The target is the FKBP-type PPIase domain of trigger factor from Synechococcus sp.

Target sequence: GDVAVVSFSGVFSDDKSAIEGGSANGLDVELEEGRMISGFVEGVVGMKPGDKKDVDCQFPDDYPEETCRGRKALFSISLDELKGRELP

Starting antibody Fv: VH: QVQLQQSGPGLVKPSQTLSLTCGISGDSLTSSPSTANWLRQSPSRGLEWLGRTYPYSPGSNDYAVSMKSRITINPDTSRNQFSLQLNSVTPEDTAVYYCARMDIFTGDPAPNSFHVWGRGTLVTVSS VL: QSVLTQPPSASGTPGQRVTISCSGSSSNIGRNTVNWYQQVPGKPPKLLIYYNNKRLSGVSDRFSGSKSGTSASLAISGLQSEDEADYYCEARDSSLKGYVFGGGTKLTVL

Computed backbone of the complex, before any changes:
């Protein structure tokens, strides 16, 4: 799978409060199903470097931490770079 | 495979600062939204979580309430490492110290646990 | 004192089933998921069960976890000599905004 270098910030959709640890600048994210909470990878697929997009995400109902569990989140995502995997 | 490699002195005198380093191989410190954690284990207190840093979001740290006044955890992304400093140590700080990784915001729950651990470093605080 | 309470020891004979309890509170186990770790002397803890009842890849199906209310349990069926180890439960504590562990249970296989 490809690796996206992203910058993002996230808030909970219901009260707009900031998500702890929910911001990043230039973080490598593997574009593989299940790697991130629902909606995140799907929202990045198809973006081009330089694009910005607000992406609706969903914490799973059994997320280990109650403060996030089952909540909807809005991530503002910027795609900085797309990287390929090393050739075989 | 992601591996954590610990280093630092095994003997520290009371009132001095305990300093340990944990290096990451097989992955980057910033290759996912992950927390870099320090824990310790002693016969008298068992396993204790000491604190964490968010290497991808500098300036964000969480420390156990009991440790807040003495502890600092710093990422060093250029060296793919993170460190522990524990000030003003006493013999009660004698323990095996572990670094560990926990991923966050994952759709699968396994990485949302302490799934990768360093080998541990015995630190003895004694005169 | 550990925040989560485990019996300090447990024992069984080969082939038996043993359970290890973990008692917490509404701020940890009651709200958050439980992980279980196995520790063999001289080694770091090793994740066995995550998310209350899910086995990590490569962990025998003889190990199972459960959670009810503010308590959790690890069960080991078909007990074998290599199961002799220390076992720890762990959960996030929402009030402490950190992670808490049980005191550990030393399992002896007689």
């Amino acid at each position: 799978g490809d690796v996206a270098v992203v910058s993002f910030s996230g808030v909970f959709s219901d009260d707009k409060s900031a998500i702890e640890g929910g911001s990043a600048n230039g973080l490598d994210v593997e574009l593989e199903e299940g790697r991130m909470i629902s909606g995140f990878v799907e929202g990045v697929v198809g973006m081009k470097p330089g694009d910005k997009k607000d992406v609706d995400c969903q914490f799973p109902d059994d997320y280990p931490e109650e403060t996030c569990r089952g909540r909807k989140a809005l991530f503002s995502i910027s795609l900085d770079e797309l990287k390929g995997r090393e050739l075989p | 495979q992601v591996q954590l490699q610990q280093s630092g002195p095994g003997l520290v005198k009371p009132s001095q600062t305990l300093s340990l380093t944990c290096g990451i191989s097989g992955d980057s410190l910033t290759s996912s939204p992950s927390t870099a954690n320090w824990l310790r284990q002693s016969p008298s207190r068992g396993l204790e979580w000491l604190g964490r840093t968010y290497p991808y979001s500098p300036g964000s740290n969480d420390y156990a309430v009991s440790m807040k006044s003495r502890i600092t955890i710093n990422p060093d992304t250029s060296r793919n490492q993170f460190s522990l400093q524990l000030n003003s140590v006493t013999p009660e700080d004698t323990a095996v110290y572990y670094c560990a990784r926990m991923d966050i915001f994952t759709g699968d729950p396994a990485p949302n646990s302490f799934h990768v651990w360093g080998r541990g470093t015995l630190v003895t605080v004694s005169s | 004192q550990s925040v989560l309470t485990q019996p300090p020891s447990a024992s069984g004979t080969p082939g038996q089933r043993v359970t290890i309890s973990c008692s917490g509170s509404s701020s940890n186990i009651g709200r958050n998921t439980v992980n279980w770790y196995q520790q063999v002397p001289g080694k770091p803890p090793k994740l066995l069960i995550y998310y209350n009842n899910k086995r990590l890849s490569g962990v025998s199906d003889r190990f199972s976890g459960s959670k009810s209310g503010t308590s959790a349990s690890l069960a080991i069926s078909g007990l074998q000599s290599e199961d002799e180890a220390d076992y720890y439960c762990e959960a996030r504590d929402s009030s402490l905004k950190g992670y808490v562990f049980g005191g550990g249970t030393k399992l002896t296989v007689l």

All structures and binding changes here are computed predictions, not laboratory measurements. Residues are numbered sequentially along each chain, with H: and L: marking the antibody's heavy and light chains and no prefix marking the target.

What happens when H:T30V, H:Y56A and H:N112S are made together? H:T30 in CDR-H1 forms a backbone hydrogen bond with D28. H:Y56 in CDR-H2 lies against G21, S23, A24 and L27 and hydrogen-bonds to the G21 backbone, while H:N112 in CDR-H3 rests on Y63 and P64.

The result is a large predicted loss, with no reliable binding pose. Removing the tyrosine ring is a plausible cause, but this step cannot separate the mutations.

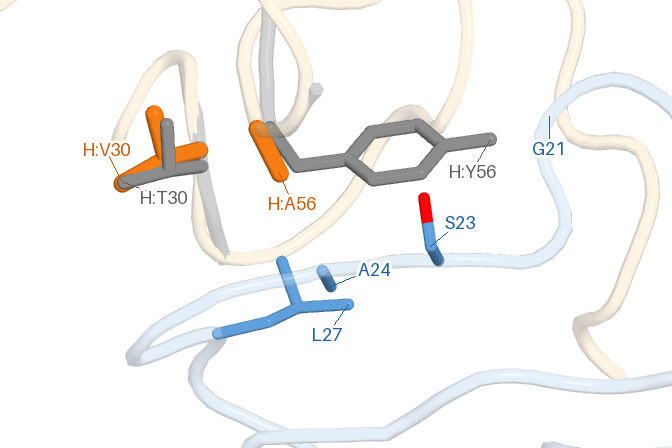
H:Y56A and H:T30V near G21, S23, A24 and L27, overlaid on the earlier pose, with old side chains gray, new ones orange and target residues blue. These views use one predicted model apiece and draw its polar contacts as dashes; the description keeps to bonds found in a majority of the models.

Can methionine, in H:Y56M alone, take over the tyrosine's contacts from G21 to L27?

This variant ranks far lower and cannot be placed with confidence. Methionine is large and hydrophobic, so the site probably needs something more specific: a flat ring, a hydroxyl or both.

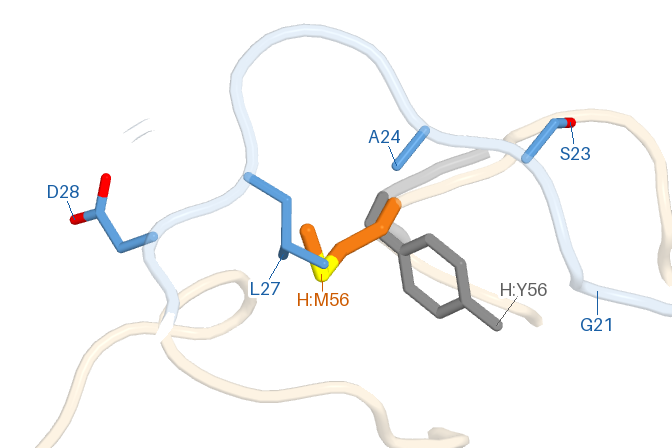
H:Y56M overlaid on the earlier pose, beside G21, S23, A24, L27 and D28.

How does the combination of H:S32K, H:P33M and H:Y56V fare? In CDR-H1, H:S32 grazes L27, D28 and R35, and H:P33 sits against L27 and M36.

The modelled interaction gets much weaker, and the pose is uncertain. Losing H:Y56 could suffice, so little can be concluded about the other two mutations.

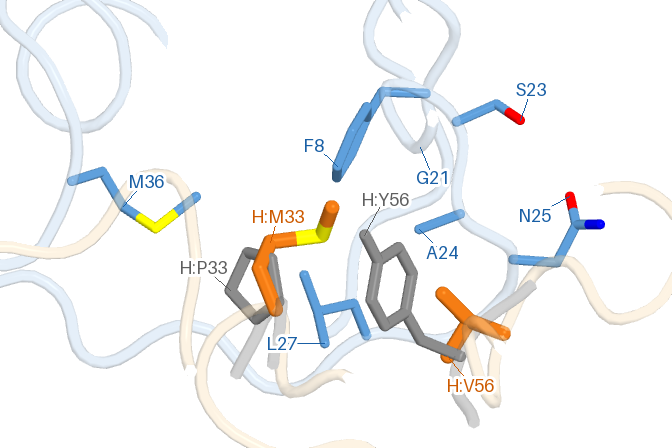
H:Y56V and H:P33M with target residues including G21, A24, L27 and M36.

What follows from H:R101K, H:D108S and L:R31L? In CDR-H3, H:R101 has no stable target contact, while H:D108 touches G34 and bonds to it backbone to backbone. L:R31 in CDR-L1 leans on E66, and its backbone hydrogen-bonds to R69.

The set is computed to be strongly unfavorable, leaving no dependable pose. Removing a positive charge beside the acidic E66 may contribute, as may a change in CDR-H3 shape.

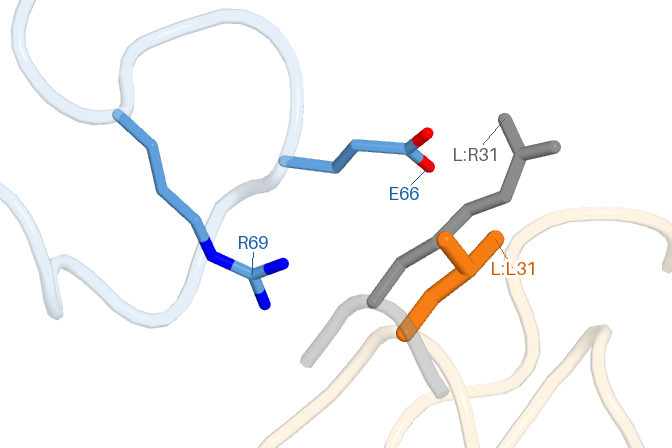
L:R31L beside E66 and R69.

And if L:R31F is joined by H:N112M and L:T33S? Besides the arginine at E66, these replace the asparagine on Y63 and P64 and a CDR-L1 threonine that also meets P64.

A much weaker binder is expected, again without a trustworthy pose. All three mutations face the stretch from Y63 to R69, and their combined disturbance may be too great.

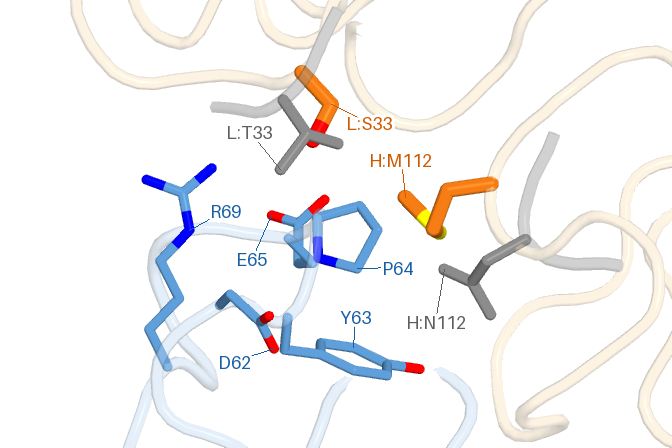
H:N112M and L:T33S near D62, Y63, P64, E65 and R69.

What do H:F105M, H:G107A and L:N32Y do? H:F105 in CDR-H3 contacts I19, G21, G22 and F59, and its backbone hydrogen-bonds to I37 and Y63. H:G107 bonds to the backbones of G34 and M36. L:N32 in CDR-L1 only brushes P64, E65, E66 and R69.

They bring a large predicted loss and no convincing pose. Flexible methionine might anchor the loop poorly, or tyrosine might crowd the light-chain contact, but neither effect is isolated.

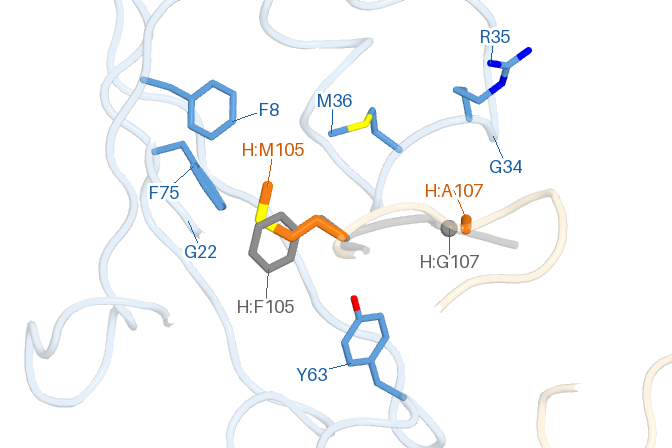
H:F105M and H:G107A among target residues including F8, G34, M36, Y63 and F75.

How does H:F105L fare alongside H:L29I and H:P111L? The phenylalanine lies against I19, G21, G22 and F59, whereas H:L29 in CDR-H1 and H:P111 in CDR-H3 make no lasting target contact.

This is a predicted gain, and the variant becomes the incumbent. H:L105 keeps the backbone bonds and now nestles against F8, F59 and F75. H:I104 gains contact with G21, L:Y51 reaches R69, and L:T33 hydrogen-bonds to the P64 backbone. Branched leucine seems to fit the aromatic pocket well, although the other two mutations, still away from the target, may help by reshaping their loops.

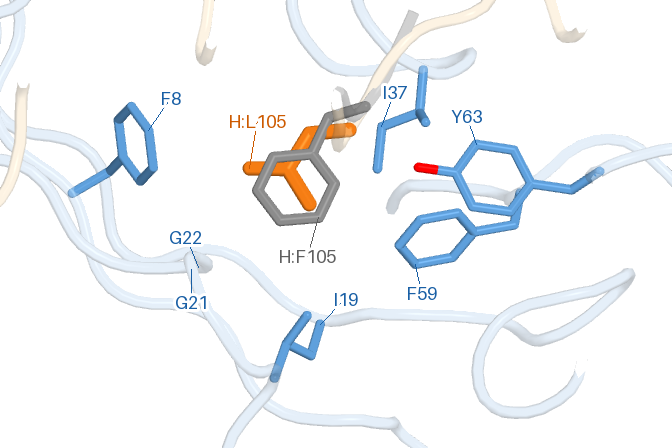
H:F105L among target residues including F8, I19, G21, I37 and F59.

What does H:S57N do to this incumbent, whose CDR-H2 serine only skims S23?

The ranking is essentially unchanged, so the incumbent stays. Asparagine packs against S23 and hydrogen-bonds to its side chain and backbone, but the new contacts of L:T33 and L:Y51 disappear. Added bonds may be worth little when they merely replace bonds to water.

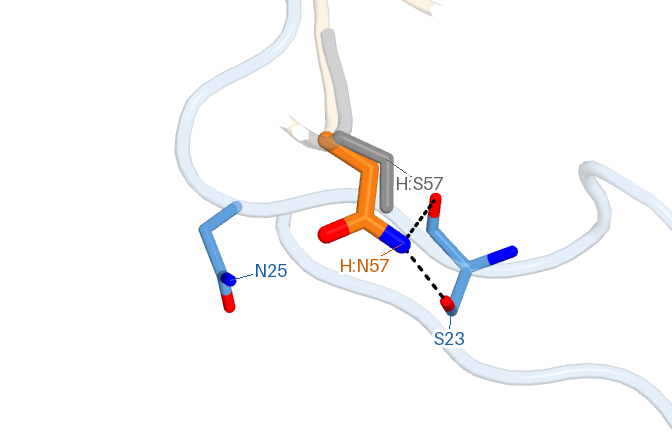
H:S57N beside S23 and N25.

Does L:R31K matter, given that the arginine now makes only slight contact with E66?

It is computed to be neutral and is not kept. Lysine lies more closely against E66 and preserves the charge. That fits a preference for a basic residue, though leucine and phenylalanine were tried only alongside other mutations.

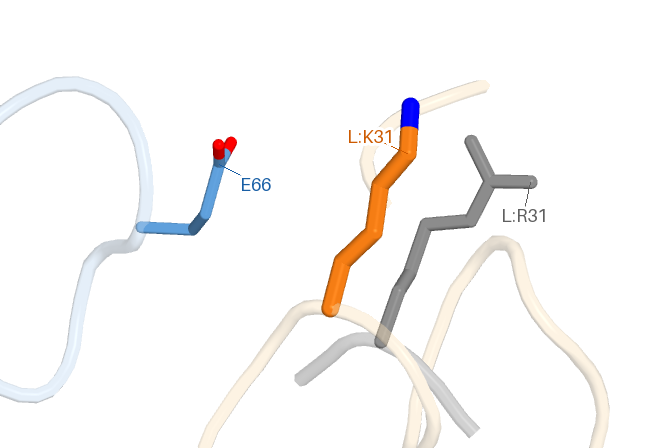
L:R31K beside E66.

What is the effect of H:Y54A, in CDR-H2, where the ring covers G21?

The modelled interaction gets weaker. Alanine makes no steady contact with the target. Glycine leaves its backbone exposed, and covering it probably takes a side chain with more reach.

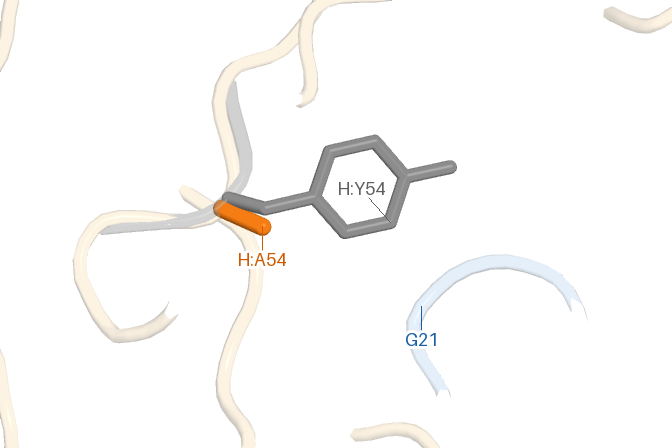
H:Y54A near G21.

What about H:Y54L with H:T30Y and H:I104L? Both H:Y54 and the CDR-H3 residue H:I104 rest on G21, while H:T30 bonds to the D28 backbone.

No clear change is predicted, and the incumbent stands. H:Y30 retains the bond, which needs no particular side chain. Both new leucines touch G21 only lightly, while H:L105 picks up G22. In this combination, leucine appears to supply enough bulk at H:54 where alanine did not.

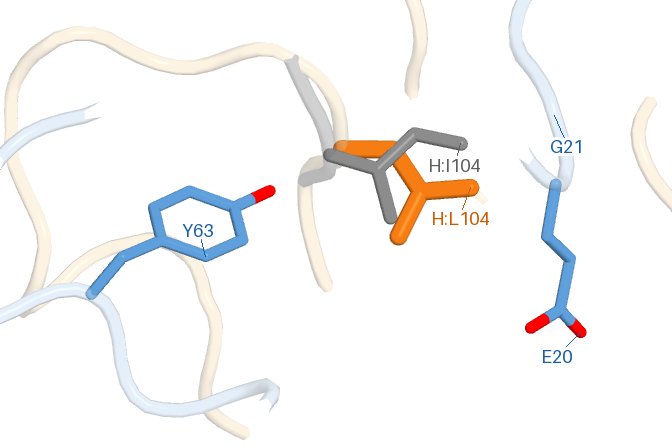
H:I104L near E20, G21 and Y63.

How does H:T106N turn out? This CDR-H3 threonine makes glancing contact with G34, R35, M36, I37, P60 and Y63.

The variant ranks lower. Asparagine keeps those light contacts except P60. Elsewhere, hydrogen bonds form to Y63, E66 and R69, while H:P109 leaves D62 and the contacts gained by L:T33 and L:Y51 lapse. This mixed exchange does not explain the result, though threonine's branching may help shape the loop.

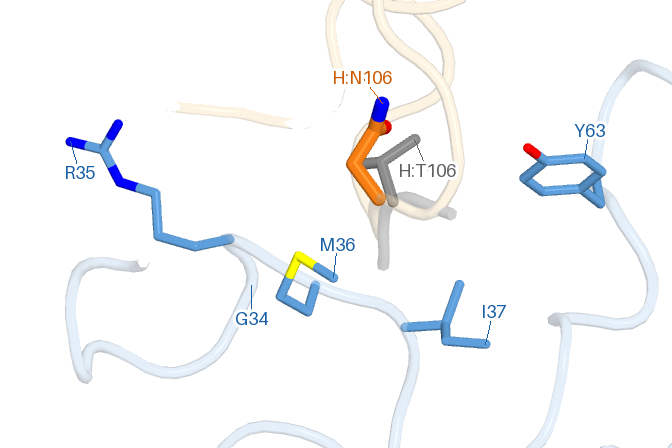
H:T106N near G34, R35, M36, I37 and Y63.

What does H:Y56D do in the incumbent, replacing the tyrosine that spans G21, S23, A24 and L27?

It causes a large predicted loss. Aspartate retains only A24, the bond to G21 is gone, and L:T33 and L:Y51 again lose contacts. Like alanine, valine and methionine, it presumably cannot reproduce a broad ring tipped with a hydrogen-bond donor.

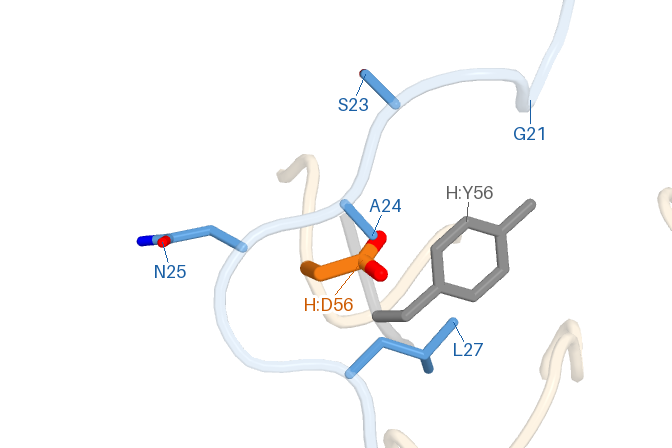
H:Y56D near G21, S23, A24, N25 and L27.

What does the same acid do next door, with H:S57D at the serine that skims S23?

The computed effect is negligible, and the mutation is set aside. Aspartate also just brushes S23. Since serine, asparagine and aspartate rank alike, this position probably contributes little.

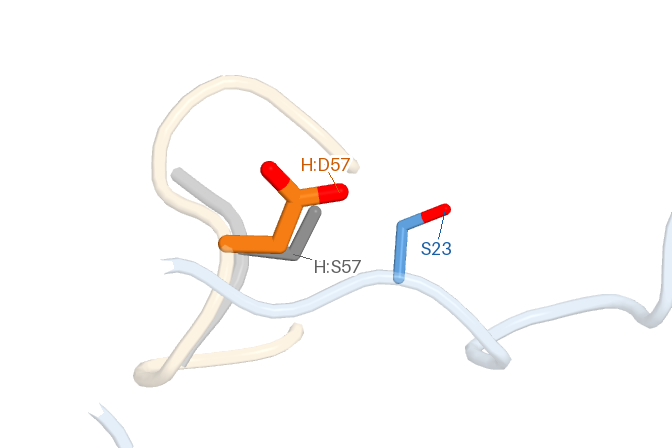
H:S57D beside S23.

What comes of H:G107P, where the CDR-H3 glycine hydrogen-bonds to the backbones of G34 and M36?

The mutation is computed to be favorable and enters the incumbent. Proline has no backbone NH to donate, and it trades those bonds for packing against the same residues. H:N112 switches from packing against Y63 to hydrogen-bonding with it, L:T33 now bonds to P64 through its own backbone, and H:P109 leaves D62. The ring may stiffen the loop while covering M36, which alanine, tried only in combination, would do less well.

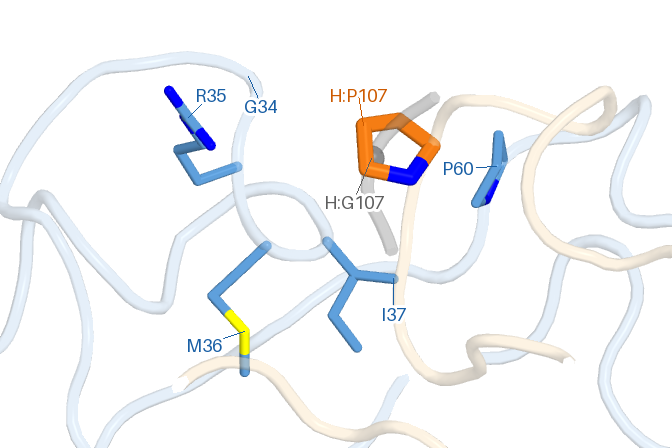
H:G107P beside G34, R35, M36, I37 and P60.

This incumbent is the best design overall. It carries H:L29I, H:F105L, H:G107P and H:P111L, has a confidently modelled interface, and is expected to be a much stronger binder than the start.

Final sequence: VH: QVQLQQSGPGLVKPSQTLSLTCGISGDSITSSPSTANWLRQSPSRGLEWLGRTYPYSPGSNDYAVSMKSRITINPDTSRNQFSLQLNSVTPEDTAVYYCARMDILTPDPALNSFHVWGRGTLVTVSS VL: QSVLTQPPSASGTPGQRVTISCSGSSSNIGRNTVNWYQQVPGKPPKLLIYYNNKRLSGVSDRFSGSKSGTSASLAISGLQSEDEADYYCEARDSSLKGYVFGGGTKLTVL

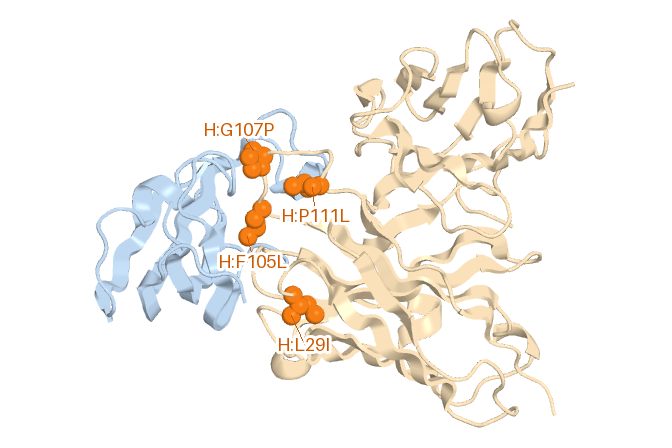
The whole final complex, with the target pale blue, the binder pale orange and side chains that differ from the start as orange spheres.

What, then, does this target want? The predictions favor tyrosine at H:56, lying across G21, S23, A24 and L27, and a side chain larger than alanine at H:54. In CDR-H3 they favor threonine at H:106, proline at H:107 against G34 and M36, and leucine at H:105 in the pocket of F8, F59 and F75, though that leucine was never tested alone.

Around this core, H:N112, L:T33 and L:Y51 meet P64, and basic residues face the target's acids: H:R52 at E20, L:R92 at E20 and E65, and L:R31 at E66, where lysine also serves. These positions are less thoroughly tested. The predictions argue against replacing H:Y56, trimming H:54 to alanine or putting asparagine at H:106, and they offer no reward for extra hydrogen bonds at H:57.